A phenylalanine sits beside a tyrosine in a loop of the target, a DUF2141 domain-containing protein from Algoriphagus, offering its ring to a nanobody binder. All structures and binding effects here come from modelling and scoring interfaces, not from measurement.

Target: MLNWLFILSILVLNLNTQGSIPEIILQVKHANSDEGWIRVLVFSDPKGFPDQIEKAMKSYSIKPKNKSIELDLSDIPEGRYAITAIHDEDGNGKLTTNSLGYPLEKYGFSNNPKVYFSSPSFEKVAIQVGKTSKRILINLH

Starting nanobody: QVQLVESGGGLVQAGGSLRLSCAASGFIFIIHGMAWYRQAPGKEREWVAAISPDGGLTKYADSVKGRFTISRDNAKNTVYLQMNSLKPEDTAVYYCYVKSSPEYWGQGTQVTVSA

Modelled complex:
Amino acid sequence: MLNWLFILSILVLNLNTQGSIPEIILQVKHANSDEGWIRVLVFSDPKGFPDQIEKAMKSYSIKPKNKSIELDLSDIPEGRYAITAIHDEDGNGKLTTNSLGYPLEKYGFSNNPKVYFSSPSFEKVAIQVGKTSKRILINLH
Amino acid sequence: QVQLVESGGGLVQAGGSLRLSCAASGFIFIIHGMAWYRQAPGKEREWVAAISPDGGLTKYADSVKGRFTISRDNAKNTVYLQMNSLKPEDTAVYYCYVKSSPEYWGQGTQVTVSA
């Protein structure tokens, strides 16, 4: 005798396998203005964190709107990452270390650590990017 | 290439003053706390002072409290150490320092305090 309840249970489980693609969104808030660029550096390794641009796995330059940005990071492989965000208000076209630090520049890191006398460690700011959707908030200071 | 270049050292009489400068380049200055260290002949390098990225927090070794003031100018990528009421025991090579991955040191500037 065929067990239709068991067969129906298998069909229900298979129909429930359709999930949404994981979405990884970075939000950077509290820019001084909508001028210039929010520069985002993504590090997959402690070396070069927080600010060696050539050691970043990826970098982005996004024009702020309403003193904030949203950045789709869903193309980043699964892994652990530290993120640095800087408001480059000058609006020059190229990110260089010598062009940053003009007066009134704001910055922040993933996990929004308190910064005292040393840059936060990679481990303190690291976030996990996996198979689940995630919104990452960075507050500029 | 990260560079920390100290200047302002020299010979001074006890009770005198010096101002050290550290010009920084090759990293994003405004996101780093900075420090001064010193090394007297035959001694281990010792911490002197530290300053937060925005300059709002400072800390000093007990031996220099009330005499030394650390400051920074983020527009000029420069850290300062104002040294007042200098004593012969302040004689050392003074180093600018940033903790990063890896950490970086300046070449140092000699301060000599004569009796």

Numbering is sequential along each chain, and substitutions are always in the binder. Initially, its CDR1 loop lies against target Pro50, Asp51, Ile86 and Tyr107, CDR2 meets target Phe117, and CDR3 touches the site's edge.

## Step 1

What does p.Ile51Met/p.Ser52Leu/p.Leu57Met do to CDR2?

Prediction: Affinity falls sharply. Originally Leu57 packs against target Phe117, while Ile51 and Ser52 only graze that loop. The variant has no reliable pose, and no single substitution can be blamed.

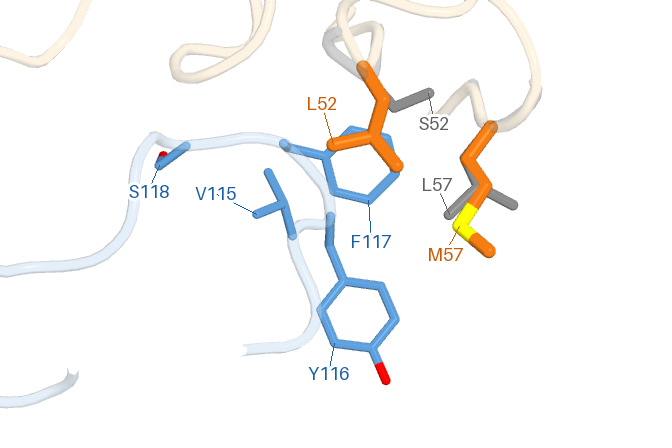
Substitutions p.Leu57Met/p.Ser52Leu, overlaid on the earlier pose near target Tyr116 and Phe117, with old side chains gray, new ones orange and target residues blue. In every panel, a dashed line is a polar contact in that particular model; only those that persist from model to model count as bonds in the text.

## Step 2

How does p.Ile28Thr fare in CDR1?

Prediction: It is computed to be highly unfavorable. Ile28 hydrogen-bonds through its backbone to target Asp51 and packs against Asp51, Ile86 and Leu100. With smaller, polar threonine the placement becomes uncertain, so this design may depend on that packing.

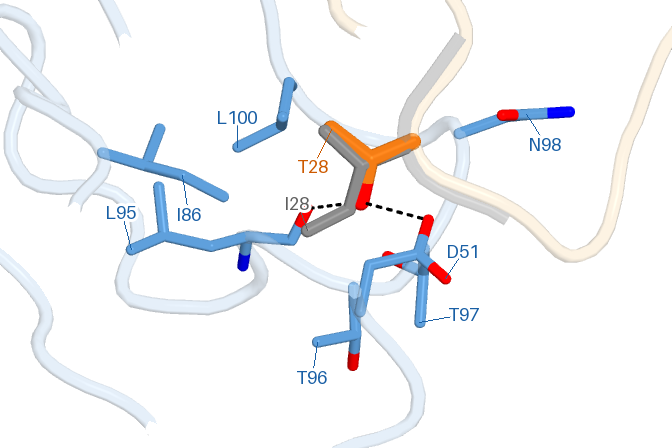
Position 28 with p.Ile28Thr, near target Asp51, Ile86 and Leu100.

## Step 3

Does p.Thr58Ile matter in CDR2?

Prediction: Affinity hardly moves, and the starting design stays. Either side chain only brushes target Phe117. Elsewhere, binder Gly33 gains a backbone hydrogen bond with Phe117, while binder Ile30 leaves target Gly101.

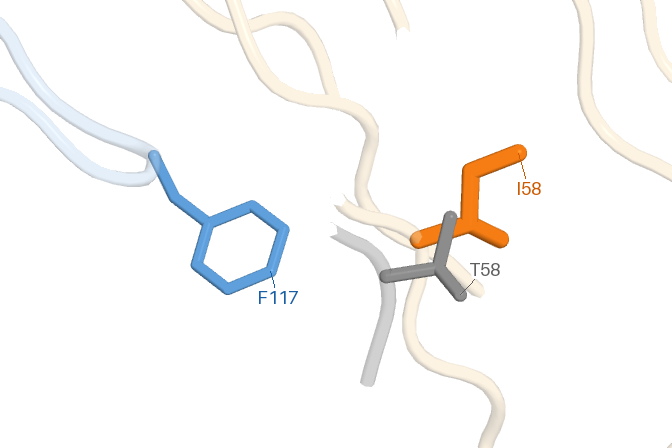
Position 58 with p.Thr58Ile, beside target Phe117.

## Step 4

What follows from p.Ile31Tyr/p.Gly33Phe/p.Lys59Ile?

Prediction: The trio strongly destabilizes the complex, leaving no dependable pose. Ile31 had nestled among target Pro50, Asp51, Tyr107 and Phe109, with Gly33 and Lys59 by target Phe117. The added rings may crowd the interface, though the effects cannot be separated.

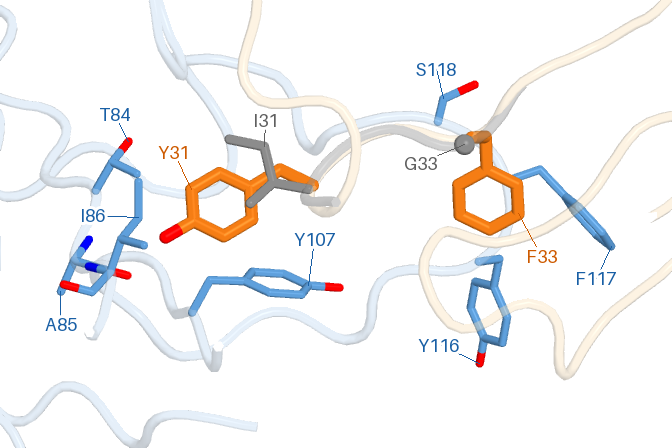
Substitutions p.Ile31Tyr/p.Gly33Phe, overlaid on the earlier pose near target Ile86, Tyr107 and Phe117.

## Step 5

And p.Ser52Phe on its own?

Prediction: Affinity decreases. Serine sits lightly against target Tyr116 and Phe117, and the variant cannot be placed with confidence. A rigid ring may fit poorly here, even beside aromatic neighbours.

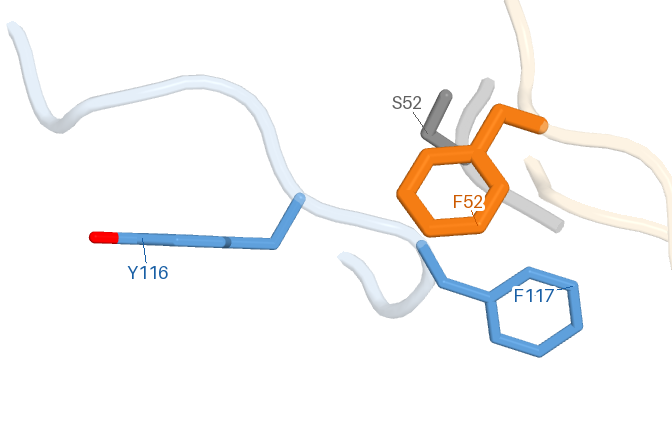
Position 52 with p.Ser52Phe, beside target Tyr116 and Phe117.

## Step 6

What happens when p.Ile30Arg puts a charge in CDR1?

Prediction: The score is about level, so the substitution is not kept. Isoleucine packs against target Gly101 and Glu105; arginine forms a salt bridge with Glu105 but leaves Gly101. The gain and loss may cancel.

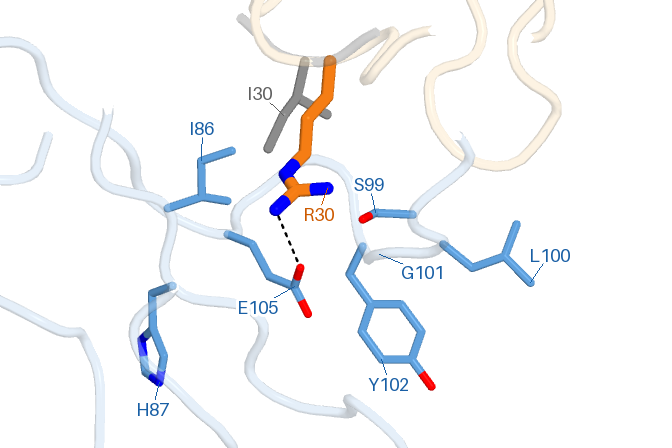
Position 30 with p.Ile30Arg, near target Gly101 and Glu105.

## Step 7

How does p.Ile28Thr/p.Ile30Arg/p.Pro53Asn compare?

Prediction: It is far inferior by the score, with no trustworthy pose. All three original residues provide packing, Pro53 against target Tyr107 and Val115. Thr28 alone is similarly costly in this background and could account for the drop.

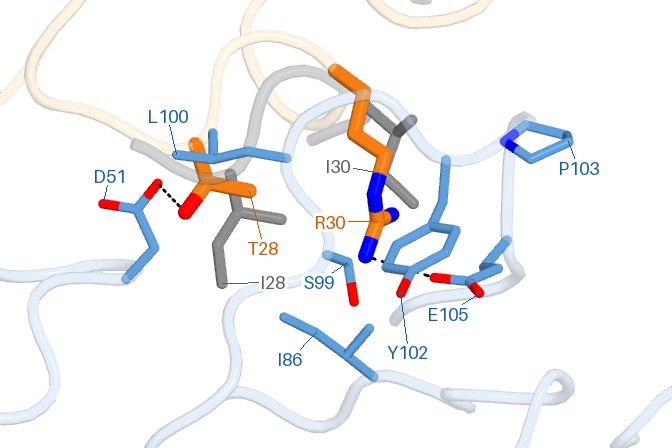
Substitutions p.Ile30Arg/p.Ile28Thr, near target Asp51, Ile86 and Glu105.

## Step 8

What does p.Ile30Phe bring?

Prediction: Affinity rises, making this the best design so far. Phenylalanine keeps the contacts with target Gly101 and Glu105 and adds Ile86 and Tyr107. Covering this hydrophobic surface probably outweighs the loss of binder Ile31's backbone hydrogen bond to target Ser119.

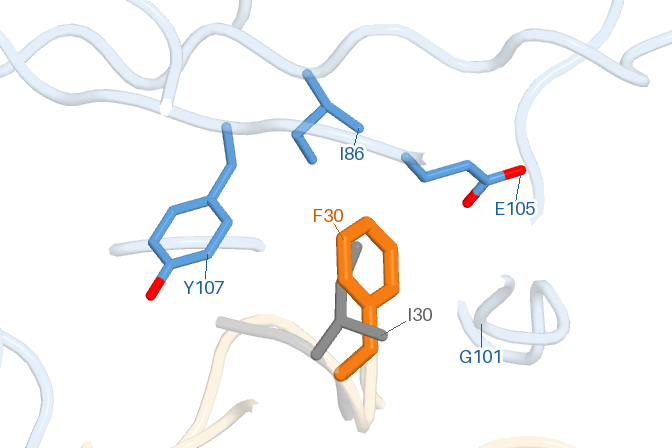
Position 30 with p.Ile30Phe, among target Ile86, Gly101, Glu105 and Tyr107.

## Step 9

With Phe30 in place, what comes of p.Phe30Ile/p.Ser52Arg/p.Leu57Arg?

Prediction: Affinity decreases steeply, and no clear pose emerges. The variant gives up the ring that reaches target Ile86 and Tyr107 and puts positive charges near target Phe117, one replacing a packed leucine. Their separate costs are unknown.

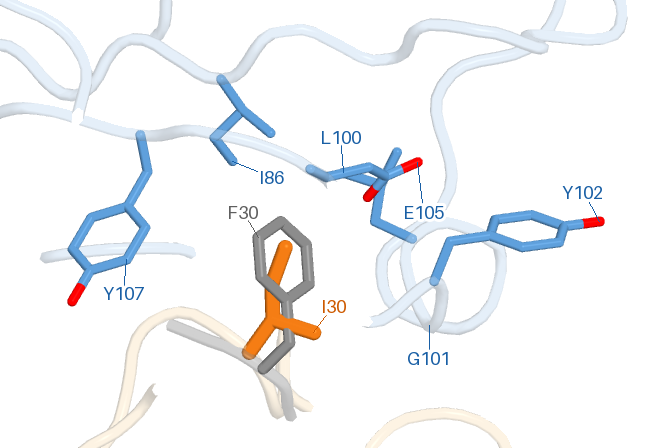
Position 30 with p.Phe30Ile, near target Ile86, Glu105 and Tyr107.

## Step 10

What is the effect of p.Pro53Thr in CDR2?

Prediction: It is computed to be unfavorable. Proline's packing against target Tyr107 and Val115 gives way to hydrogen bonds with Tyr107 and the Tyr116 backbone, while binder His32 loses its bond to target Ser119. Here the new bonds apparently do not repay the losses.

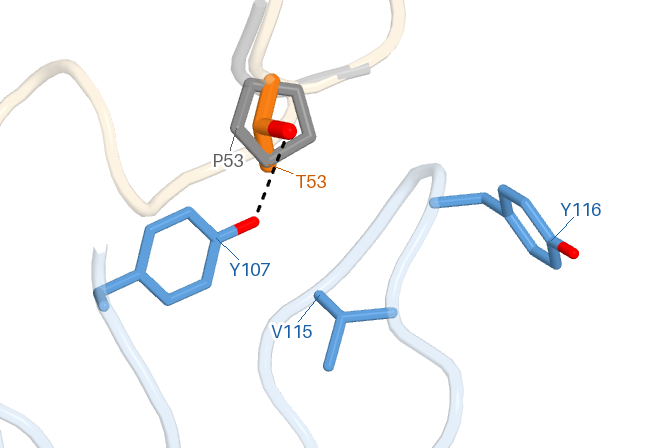
Position 53 with p.Pro53Thr, near target Tyr107, Val115 and Tyr116.

## Step 11

How does CDR1 respond to p.Gly33Pro?

Prediction: The substitution stabilizes the complex and joins Phe30 in the best design so far. Glycine scarcely reaches target Phe117, whereas proline packs along the target loop from Val115 to Ser119. Binder Lys99 also gains a backbone hydrogen bond to Ser119. The compact ring probably fills a gap and may stiffen CDR1.

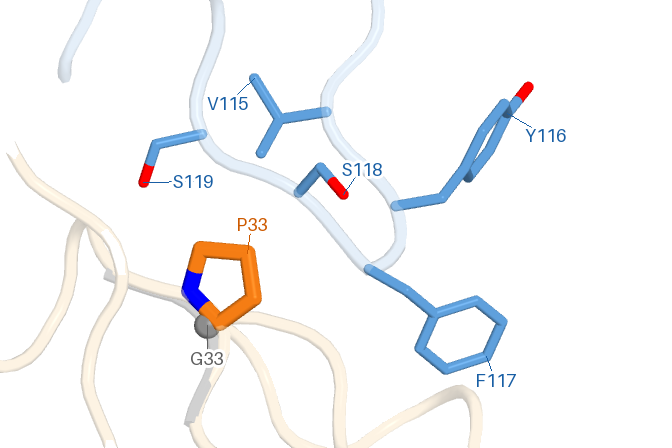
Position 33 with p.Gly33Pro, along target Val115 to Ser119.

## Step 12

Against this design, where does p.Pro53Asn land?

Prediction: Affinity falls. Asparagine packs and hydrogen-bonds with target Tyr107 but abandons proline's contact with Val115. Binder Pro33 also loses target Val115 and Ser119, suggesting that the neighbouring loop is disturbed.

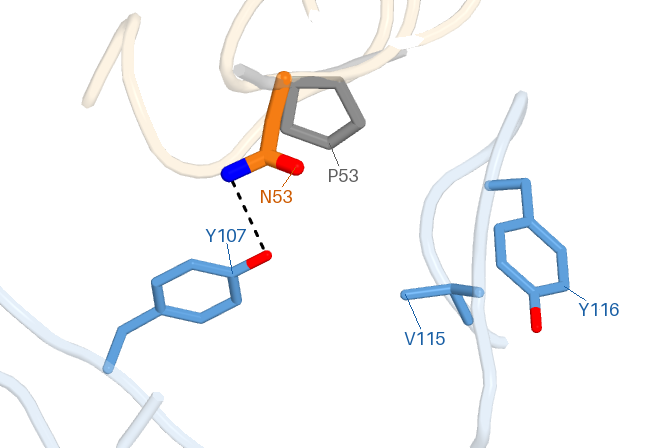
Position 53 with p.Pro53Asn, near target Tyr107 and Val115.

## Step 13

What about p.Pro53Met, a nonpolar side chain at the same spot?

Prediction: Affinity falls a long way. Methionine packs against target Tyr107 instead of Val115, without a hydrogen bond, and binder Pro33 again loses Val115. The chain may be too long for this space.

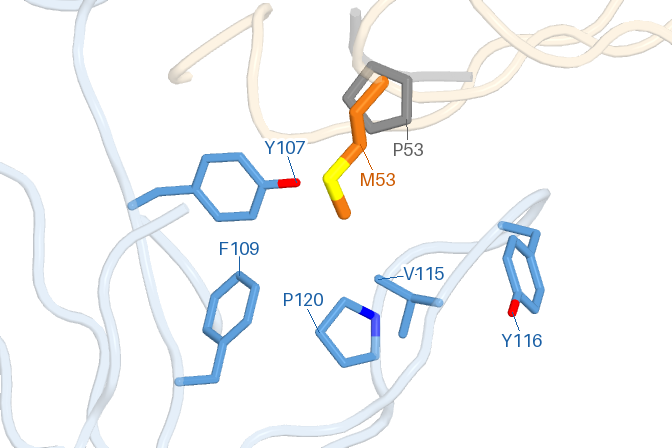
Position 53 with p.Pro53Met, near target Tyr107 and Val115.

## Step 14

What does p.Ser52Arg/p.Pro53Thr/p.Pro102Gly do across CDR2 and CDR3?

Prediction: The combination is superior by the score and becomes the best design so far. Arg52 packs against target Tyr116, which serine only skimmed. Thr53 exchanges target Val115 for packing and a hydrogen bond with Tyr107. Binder position 102 has no lasting contact either way, though CDR3 loses hydrogen bonds to target Gly48 and Phe49. Thr53 alone was computed to be unfavorable earlier, so context seems to matter, and no single substitution earns the credit.

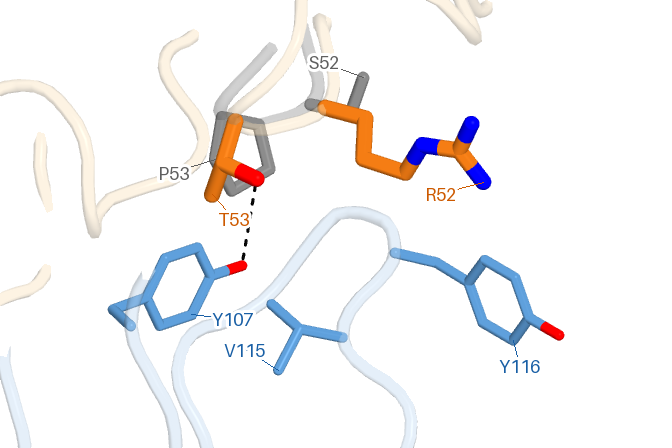
Substitutions p.Pro53Thr/p.Ser52Arg, near target Tyr107, Val115 and Tyr116.

## Step 15

How does p.Ile28Thr fare in this new background?

Prediction: Affinity is essentially unchanged, and Ile28 stays. Threonine loses packing against target Ile86 and Leu95 but adds a side-chain hydrogen bond to Asp51. Unlike in step 2, the substitutions kept since then may hold the pose without that packing.

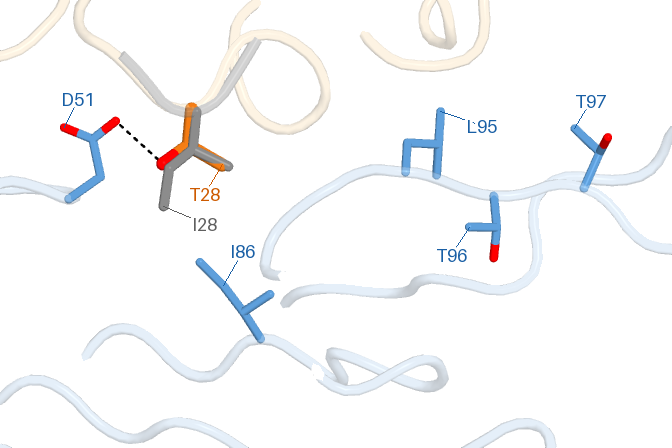
Position 28 with p.Ile28Thr, near target Asp51, Ile86 and Leu95.

## Step 16

And p.Ile28Arg?

Prediction: It is computed to be very unfavorable. Arginine retains contact with target Asp51 and Ile86 but loses Leu95 and forms no salt bridge. Binder Gly26 loses its bond to target Asn98, but it does so with Thr28 too. An unpaired charge against hydrophobic surface is a likelier explanation.

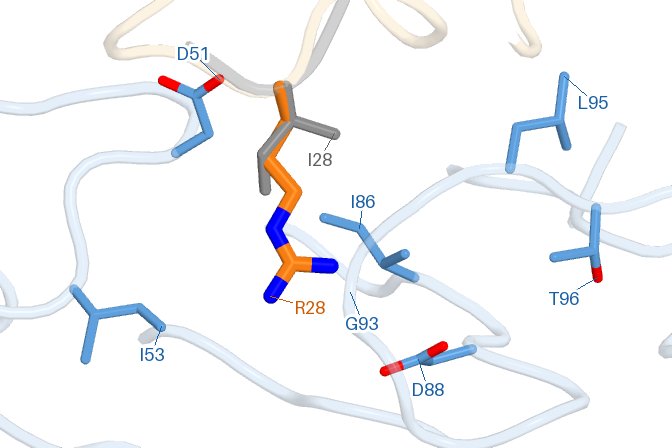
Position 28 with p.Ile28Arg, near target Asp51, Ile86 and Leu95.

## Step 17

What results from p.Pro33Phe?

Prediction: It greatly destabilizes the complex. Phenylalanine keeps proline's contacts and adds target Tyr116 and Ser119, but binder Ala50 and Leu57 lose target Phe117, and binder Arg52 loses Tyr116. The larger ring seems to push CDR2 away.

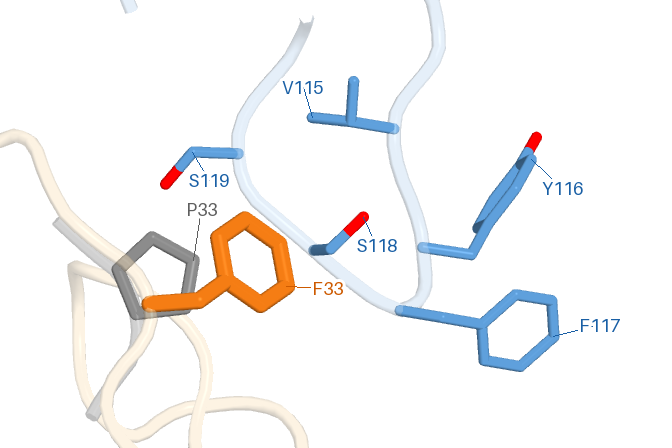
Position 33 with p.Pro33Phe, along target Val115 to Ser119.

## Step 18

How does p.Lys59Phe play out in CDR2?

Prediction: Affinity decreases markedly. Lysine packs against target Phe117, whereas the variant has no well-defined pose. A flexible chain may fit beside that ring more easily than a second ring does.

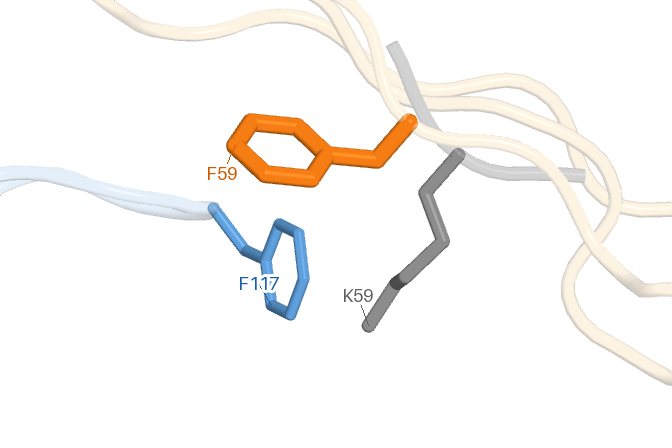
Position 59 with p.Lys59Phe, beside target Phe117.

## What the target asks of a binder

The best design overall comes from step 14 and carries p.Ile30Phe/p.Gly33Pro/p.Ser52Arg/p.Pro53Thr/p.Pro102Gly. Its predicted affinity is far above the start's, and its interface is modelled with confidence.

Final nanobody: QVQLVESGGGLVQAGGSLRLSCAASGFIFFIHPMAWYRQAPGKEREWVAAIRTDGGLTKYADSVKGRFTISRDNAKNTVYLQMNSLKPEDTAVYYCYVKSSGEYWGQGTQVTVSA

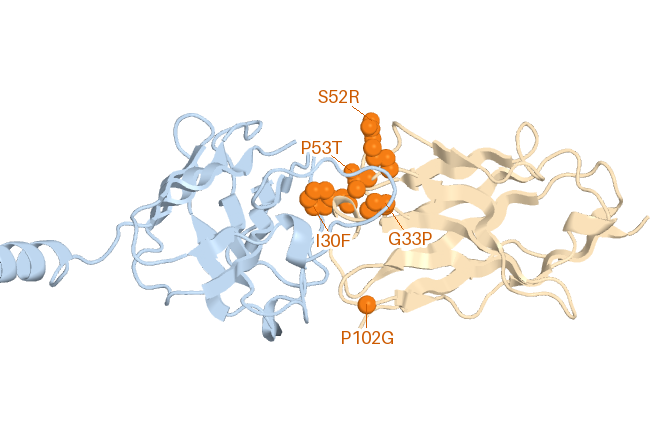
The whole final complex, with the target pale blue, the binder pale orange and side chains that differ from the start as orange spheres.

In CDR1, the predictions favor hydrophobic cover for target Ile86 and Tyr107: an aromatic ring at binder position 30, flanked by Ile28 and Ile31, with His32 against target Pro50 and Asp51. Position 28 tolerates threonine only in the improved background. At position 33, compact proline suits the target loop around Phe117.

In CDR2, they favor keeping Ala50, Leu57 and Lys59 around target Phe117. Arg52 against target Tyr116 and Thr53 against Tyr107 are supported only as a set with binder Gly102; changed alone, position 53 does better as proline.

The predictions argue against arginine at binder position 28, asparagine or methionine at 53, and phenylalanine at 33, 52 or 59. They favor added packing that leaves the neighbouring contacts in place.